The binder covered a largely hydrophobic surface of acetoin utilization protein AcuB from a Gammaproteobacteria bacterium. This surface was formed by a helix near the target's N-terminus, another near its C-terminus, and the tail beyond it.

Target sequence: MGIAEVSGNWNSRSIVCFEAFIRSLFENRESNVVSVDEIMTSGLFTLGPEDSMVAVYELMYNKNIRHVPIVSAEGGLIGIVSHRDLLSATPVSSESKSNIYSNTTTSEIMRTGVETISPSSNARLAAMTLERMKIGCLPVVENSQLVGIITSSDFIATAINLMEQIEFSEDTF

Starting sequence of the 64-residue minibinder: DLKEKFIEIAEGLIEMFPDPENKPYAEIAEALLERLKGGELSKEDLREIHEQLKDLFKALLAAQ

The two are predicted to dock like this:
């Protein structure tokens, strides 16, 4: 009997469900369209392709993040390193773990050809795209520049913020 | 309208807690849904349900 991993089931269902909740909460807007830039994270921590796995590990640990975009000097997206990618690149028996981390570049472990989305795109498209992706992070690109990322946590956080803005009046009953 | 939005939210939350370790959260969402679909709800009832729904969303975010 195949039993799906607990964490995997959460990611697939929550993203689409959260987009639907967010869209429902925007019902009183002149437009019910929610754009990616309203949900995305824009204060990004990035690295270059020549940076080491040490830099990836330290950035993930110090900033408590699970995905690090790899960008060119010009700010264009080259790839992404996930926490899972970092773990997969770490040997089980590593007497020289620090040597591997120092001598392995982000470009050697990063995922390339990652699907991206525009900040003006419909958040529903982003939710459906994230559901298909195994990496759990969808980079947001505009004019060949990385401008943000969007994850399932962004949808949940947005839903919480909108719920906090609900006003109770006699007309809402 | 607000009651209907909360029903939709509660129904979605029930499906977001599929695993046994999250059963207490799913049970809370189911109880909220029953309360929403039951008889008349006061403004204070809806405020209480709203706070409980927010707590469930925060639990989901913490589980990410």

The binder's first helix lay along target residues W10, F18 and F21, while its third ran past I156, I160 and M163 toward F168 and F173. Each step mutated the template, meaning the best design so far. All structures and binding changes here were computed by a prediction model, not measured.

## Step 1: F6P

Given F6P, the binder was predicted to bind the target worse. F6, in its first helix, had rested against target I166, and the variant could not be docked with confidence. Proline removed the aromatic ring and cannot donate a backbone hydrogen bond, so it may have disturbed both packing and helix.

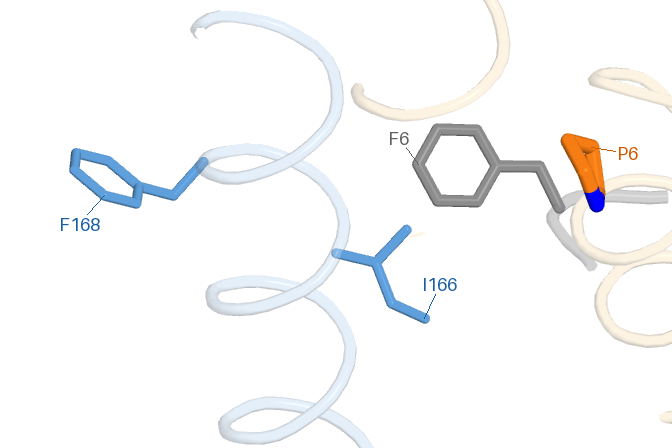
F6P near target I166 and F168, with the old side chain gray, the new one orange and target residues blue. Throughout, dashed lines are the polar contacts of just the one model drawn; only those that persist from model to model count as bonds in the text.

## Step 2: D1L and D19M

D1L with D19M made a binder likely on par with the template. At the binder's N-terminus, L1 only grazed the target's tail, while M19 in the second helix lost aspartate's faint contact with target V6. Hydrophobic side chains gain little unless they are buried, which may explain the tie.

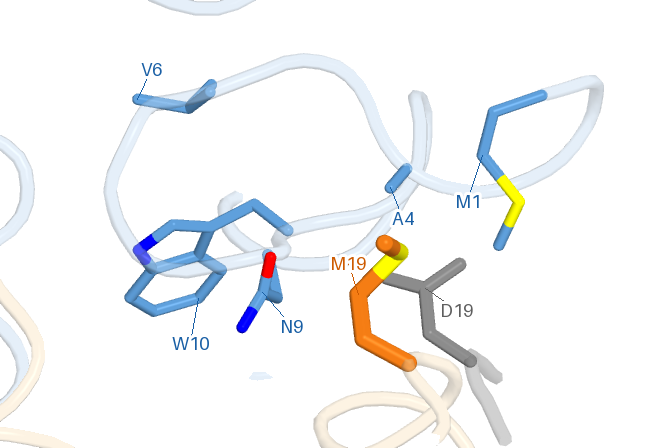
D19M near target V6, N9 and W10.

## Step 3: L46M and R47K

The prediction was that L46M and R47K left binding about unchanged. In the binder's third helix, L46 had leaned on target F173 and R47 on F168. Neither replacement held its contact, suggesting that these touches on the tail contributed little.

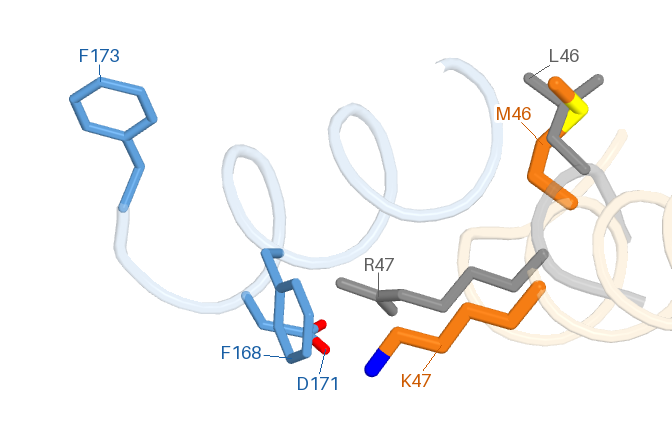
L46M and R47K near target F168, D171 and F173.

## Step 4: K54N

For the binder carrying K54N, the modelled association was disfavored relative to the template. K54, midway along the third helix, had lain against target M163 and E164, and the variant had no reliable placement. Lysine offers a long hydrocarbon stem and a positive tip, a plausible match for a methionine beside a glutamate. Asparagine offers neither.

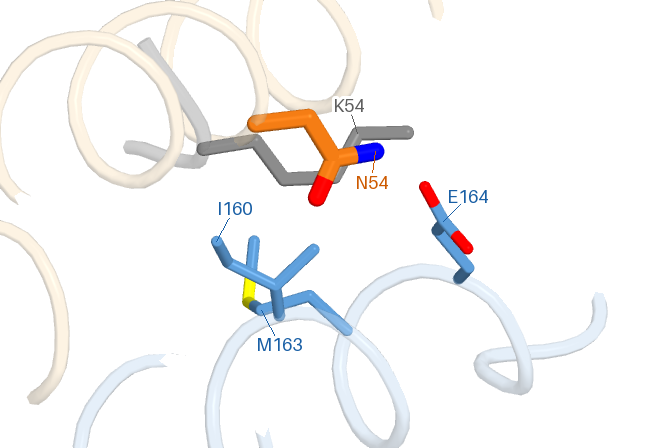
K54N near target I160, M163 and E164.

## Step 5: K54Q and L61W

With K54Q and L61W, the binder was expected to bind worse. Glutamine removed the charge beside target E164, and tryptophan added bulk where binder L61 had fitted against target S153, I156 and I160. The model found no convincing arrangement, and either mutation could have been responsible.

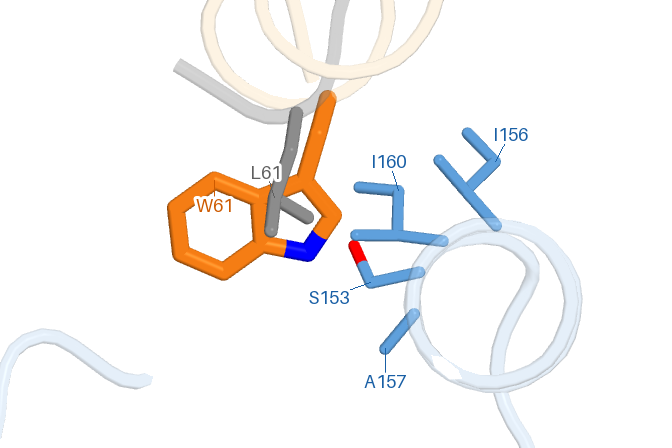
L61W near target S153, I156, A157 and I160.

## Step 6: K43R and R47I

K43R plus R47I gave a likely match for the template. Binder R43 kept lysine's contacts with target F168 and F173 and added a hydrogen bond to the F168 backbone, while I47 still met that ring. Elsewhere, binder E15 lost its salt bridge to target R13, and binder L60 left target W10. Gains and losses may have cancelled.

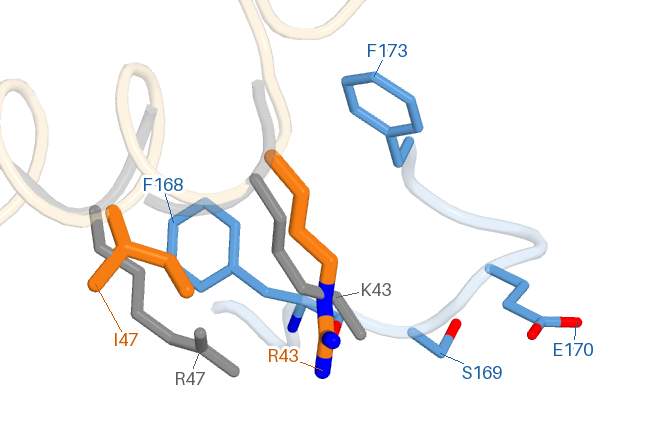
K43R and R47I near target F168, S169, E170 and F173.

## Step 7: L53A

The model suggested that L53A weakened binding. L53, in the binder's third helix, had pressed against target M163, and the alanine variant's position was uncertain. A methyl group probably left a gap that leucine had filled.

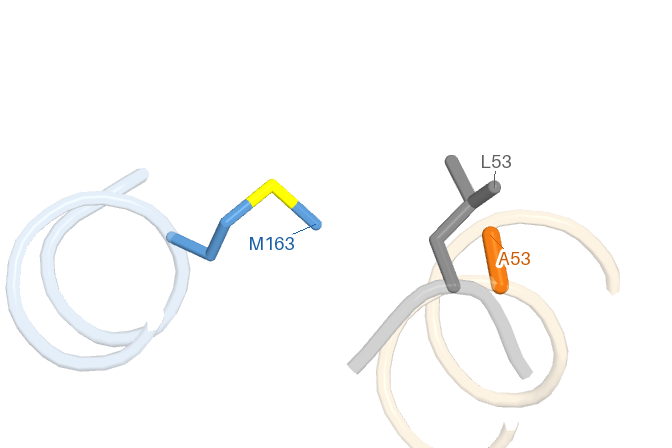
L53A near target M163, with the variant laid onto the earlier design's pose.

## Step 8: D1E

With D1E, the predicted association was on par with the template. The binder's first residue went from having no lasting contact to brushing target F173, and the salt bridge from binder E15 to target R13 disappeared. Neither seemed to matter much.

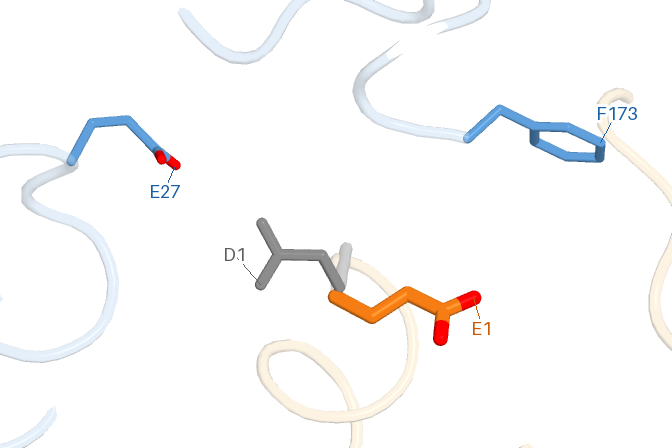
D1E near target E27 and F173.

## Step 9: F57L

Given F57L, the binder was predicted to bind far better. F57, in the third helix, had reached target F18, F21, A159, I160 and M163. Leucine kept only F18, A159 and I160, but the binder's first helix gained contacts: K5 with target L25, F6 with M163, and E8 with F21. Binder L60 lost target W10.

The smaller side chain may have let the first helix settle more snugly, so a residue that touches more is not necessarily a better fit. This variant became the template.

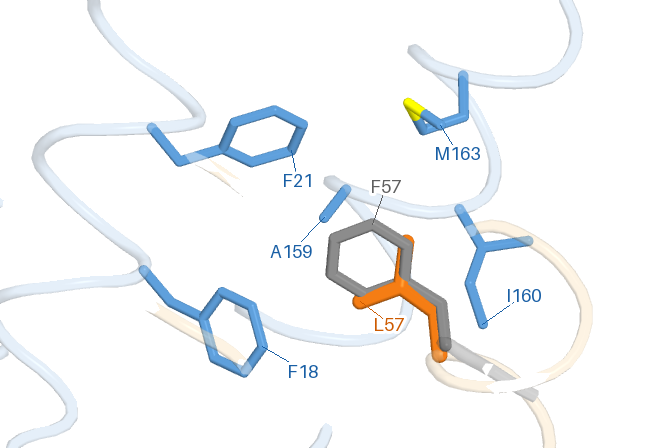
F57L among target F18, F21, A159, I160 and M163.

## Step 10: K54E and Q64H

K54E with Q64H made what was likely a far poorer binder than the template. Binder E54 put a negative charge close to target E164. At the binder's C-terminus, H64 kept glutamine's hydrogen bond to target S152 but traded I156 for S153, and binder E8 lost target F21. Repulsion would fit the earlier losses on replacing K54, although this pair did not isolate it.

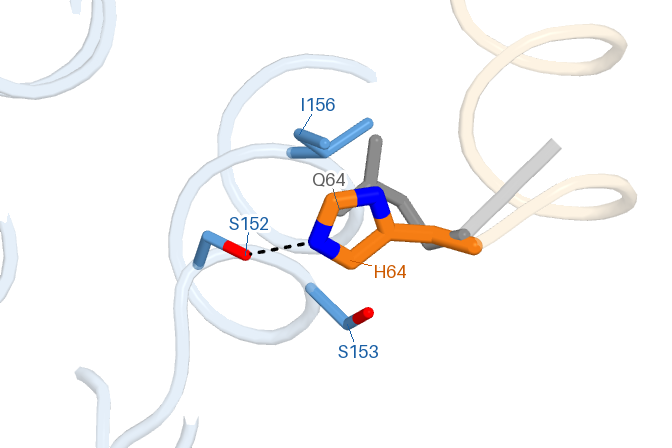
Q64H near target S152, S153 and I156.

## Step 11: G12I and D19E

The prediction was that G12I and D19E strengthened binding. G12, in the binder's first helix, had scarcely reached target C17, whereas isoleucine nestled against both C17 and F18. Binder position 19 stayed clear of the target before and after. Filling the hydrophobic space above glycine was a plausible explanation, but the mutations were not tested separately. Both were carried into the new template.

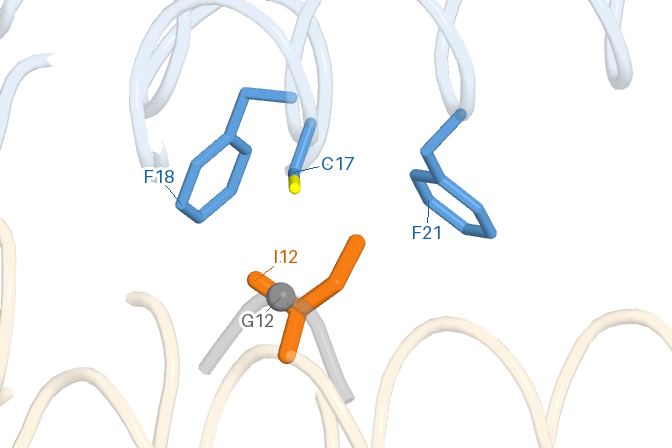
G12I near target C17, F18 and F21.

## Step 12: P18N and E21G

For the binder carrying P18N and E21G, the computed association was level with the template. Binder position 18, in a loop, stayed off the target, and G21 in the second helix gave up a glancing contact with target I3. A backbone hydrogen bond between binder Q64 and target R66 also vanished. These contacts appeared to be peripheral.

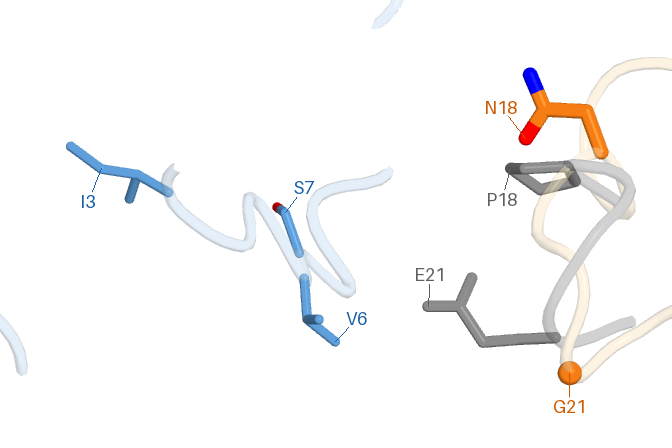
E21G and P18N near target I3, V6 and S7.

## Step 13: I9W

With I9W, the binder was expected to bind far worse. I9, in the first helix, had sat against target F18 and F21. Tryptophan left F18, kept F21, reached L25, M163 and I166, and hydrogen-bonded to S24. The binder shifted, however, and although its L57 gained contacts, its L2, K5 and F6 lost their respective holds on target I166, L25 and M163. The large ring probably wedged the first helix out of place.

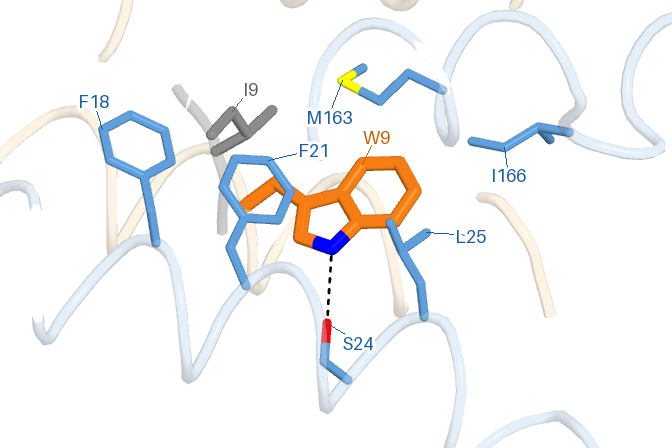
I9W among target F18, F21, S24, L25, M163 and I166.

## Step 14: L46K and L57F

L46K with L57F gave a binder likely on par with the template. Binder K46 still met target F173, while F57 touched target A159, I160 and M163 in place of leucine's F18 and I160. The binder docked differently, so the tie said little about how phenylalanine fitted the template's arrangement.

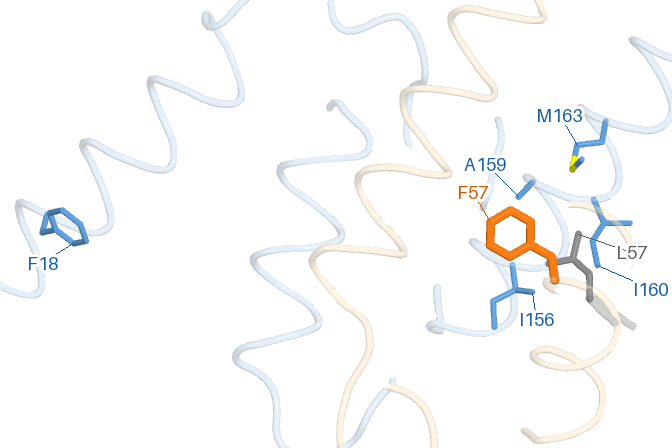
L57F near target F18, I156, A159, I160 and M163.

## Step 15: H50F

The model suggested that H50F weakened binding. H50, in the binder's third helix, had hydrogen-bonded to the backbone of target M163 while touching M163, I166 and F168. Phenylalanine exchanged I166 for F173 and could not make that bond. The binder shifted, gaining some contacts but losing those of its L2 with target I166 and its K5 with S24 and L25. Histidine's polar ring may have helped hold the alignment.

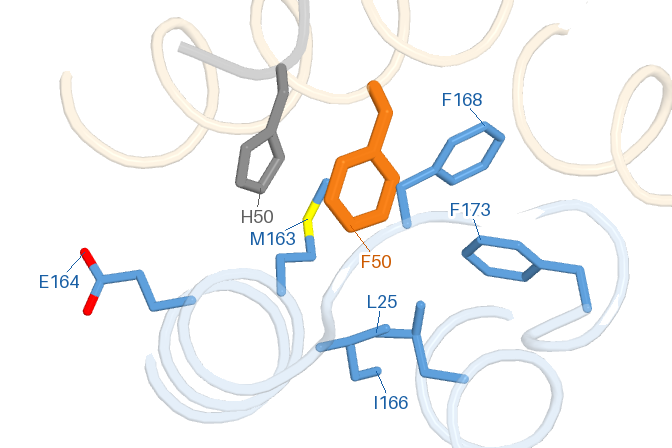
H50F near target M163, I166, F168 and F173.

## Step 16: L57F

With L57F alone, the predicted association was strongly disfavored relative to the template. Binder F57 again spread across target F18, F21, A159, I160 and M163. Binder I12 and M16 each gained a neighbor, but the very contacts that K5, F6 and E8 had gained in step 9 disappeared. This reversal supported the idea that phenylalanine crowded the first helix in this arrangement.

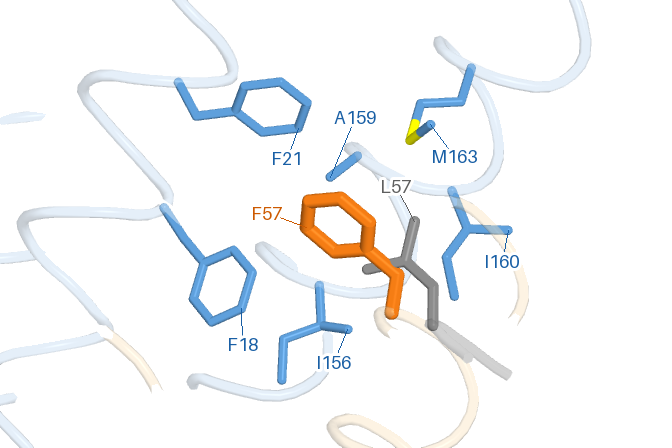
L57F among target F18, F21, A159, I160 and M163.

## Step 17: M16L and R47F

Given M16L and R47F, the binder was predicted to bind far worse. Binder M16 had lain against target W10, S14 and F18, and R47 against F168. The variant docked in another way, with L16 at target A127 and F47 at W10. The new aromatic ring may have encouraged this rearrangement, but the contacts could not show which mutation caused it.

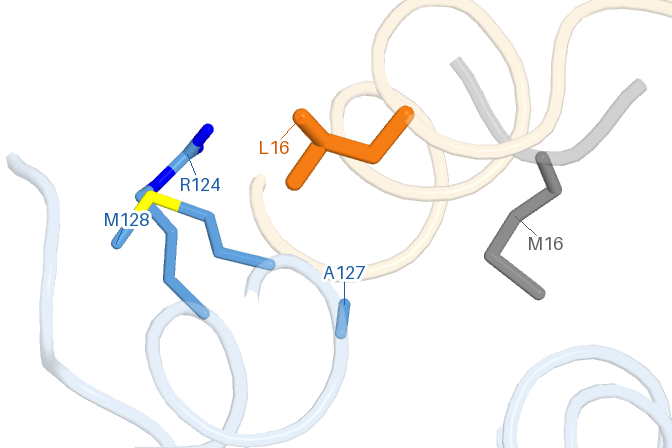
M16L near target R124, A127 and M128, with the old binder laid onto the new pose.

## Step 18: E8G and I9L

E8G with I9L made a likely equal of the template. In the binder's first helix, G8 lost glutamate's contact with target F21, while L9 kept F21 and traded F18 for M163. Other contacts rearranged modestly. Leucine, the same size as isoleucine, apparently fitted where tryptophan had not.

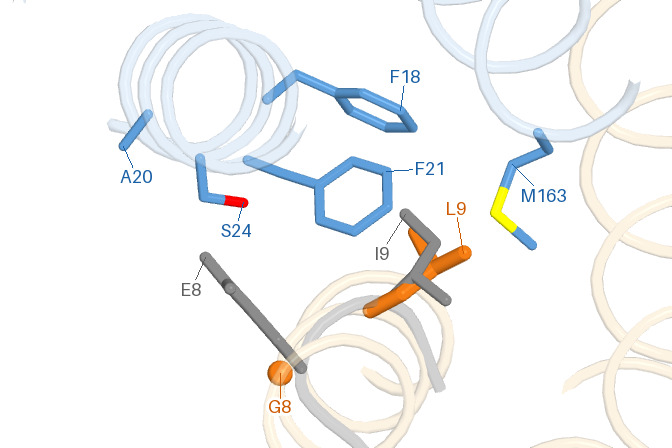
I9L and E8G near target F18, F21, S24 and M163.

## Step 19: M16V and K43E

The prediction was that M16V and K43E left binding about unchanged. Binder V16 only skimmed the patch around target W10 and F18, and E43 kept just a trace of lysine's contact with the tail. New contacts may have compensated: binder E15 with target N11, F17 with V6, and N22 with S7.

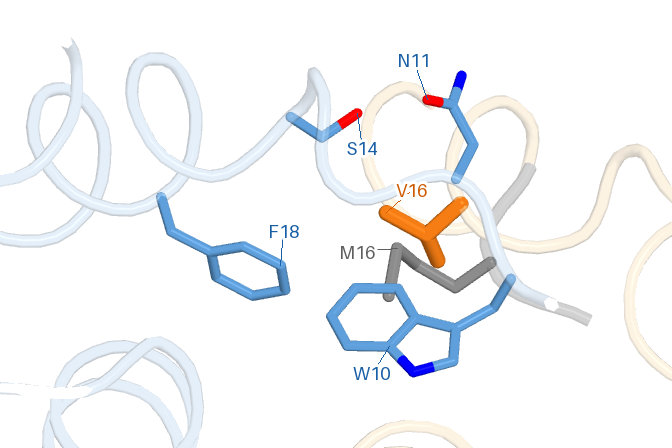
M16V near target W10, N11, S14 and F18.

## The resulting design

The best design was the template from step 11, carrying G12I, D19E and F57L. It had a confidently modelled interface and was predicted to bind far better than the starting design.

Final sequence: DLKEKFIEIAEILIEMFPEPENKPYAEIAEALLERLKGGELSKEDLREIHEQLKDLLKALLAAQ

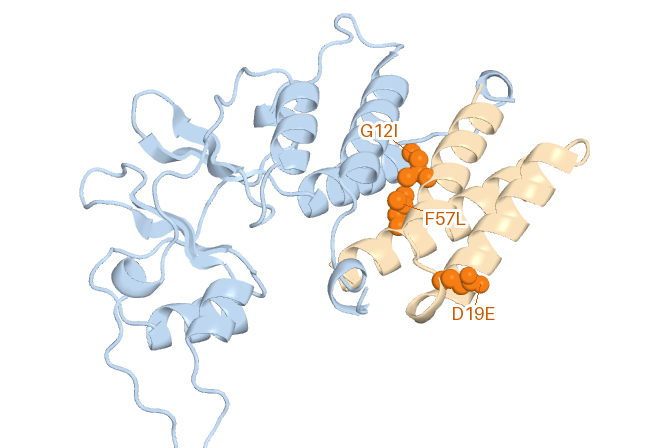
The whole final complex, with the target pale blue, the binder pale orange and the side chains that differ from the start as orange spheres.

## What the target wanted

The predictions favored medium-sized aliphatic side chains against the target's central patch of F18, F21, I160 and M163. That meant leucine at binder positions 53 and 57, isoleucine or leucine at 9, and probably isoleucine at 12. Around these, they favored keeping binder F6 against the hydrophobic surface, H50 for its bond to the target's M163 backbone, and the long, positive K54 beside target E164. Binder M16 and L61 also contacted the target, but were never tested alone. Positions 1, 18, 19, 21, 43 and 46 were more forgiving.

The predictions argued against proline at binder position 6, alanine at 53, a short or probably an acidic residue at 54, and phenylalanine at 50. Above all, they disfavored large aromatic rings at 9 and, in the template's arrangement, at 57, where extra local contacts came at the expense of the first helix's fit.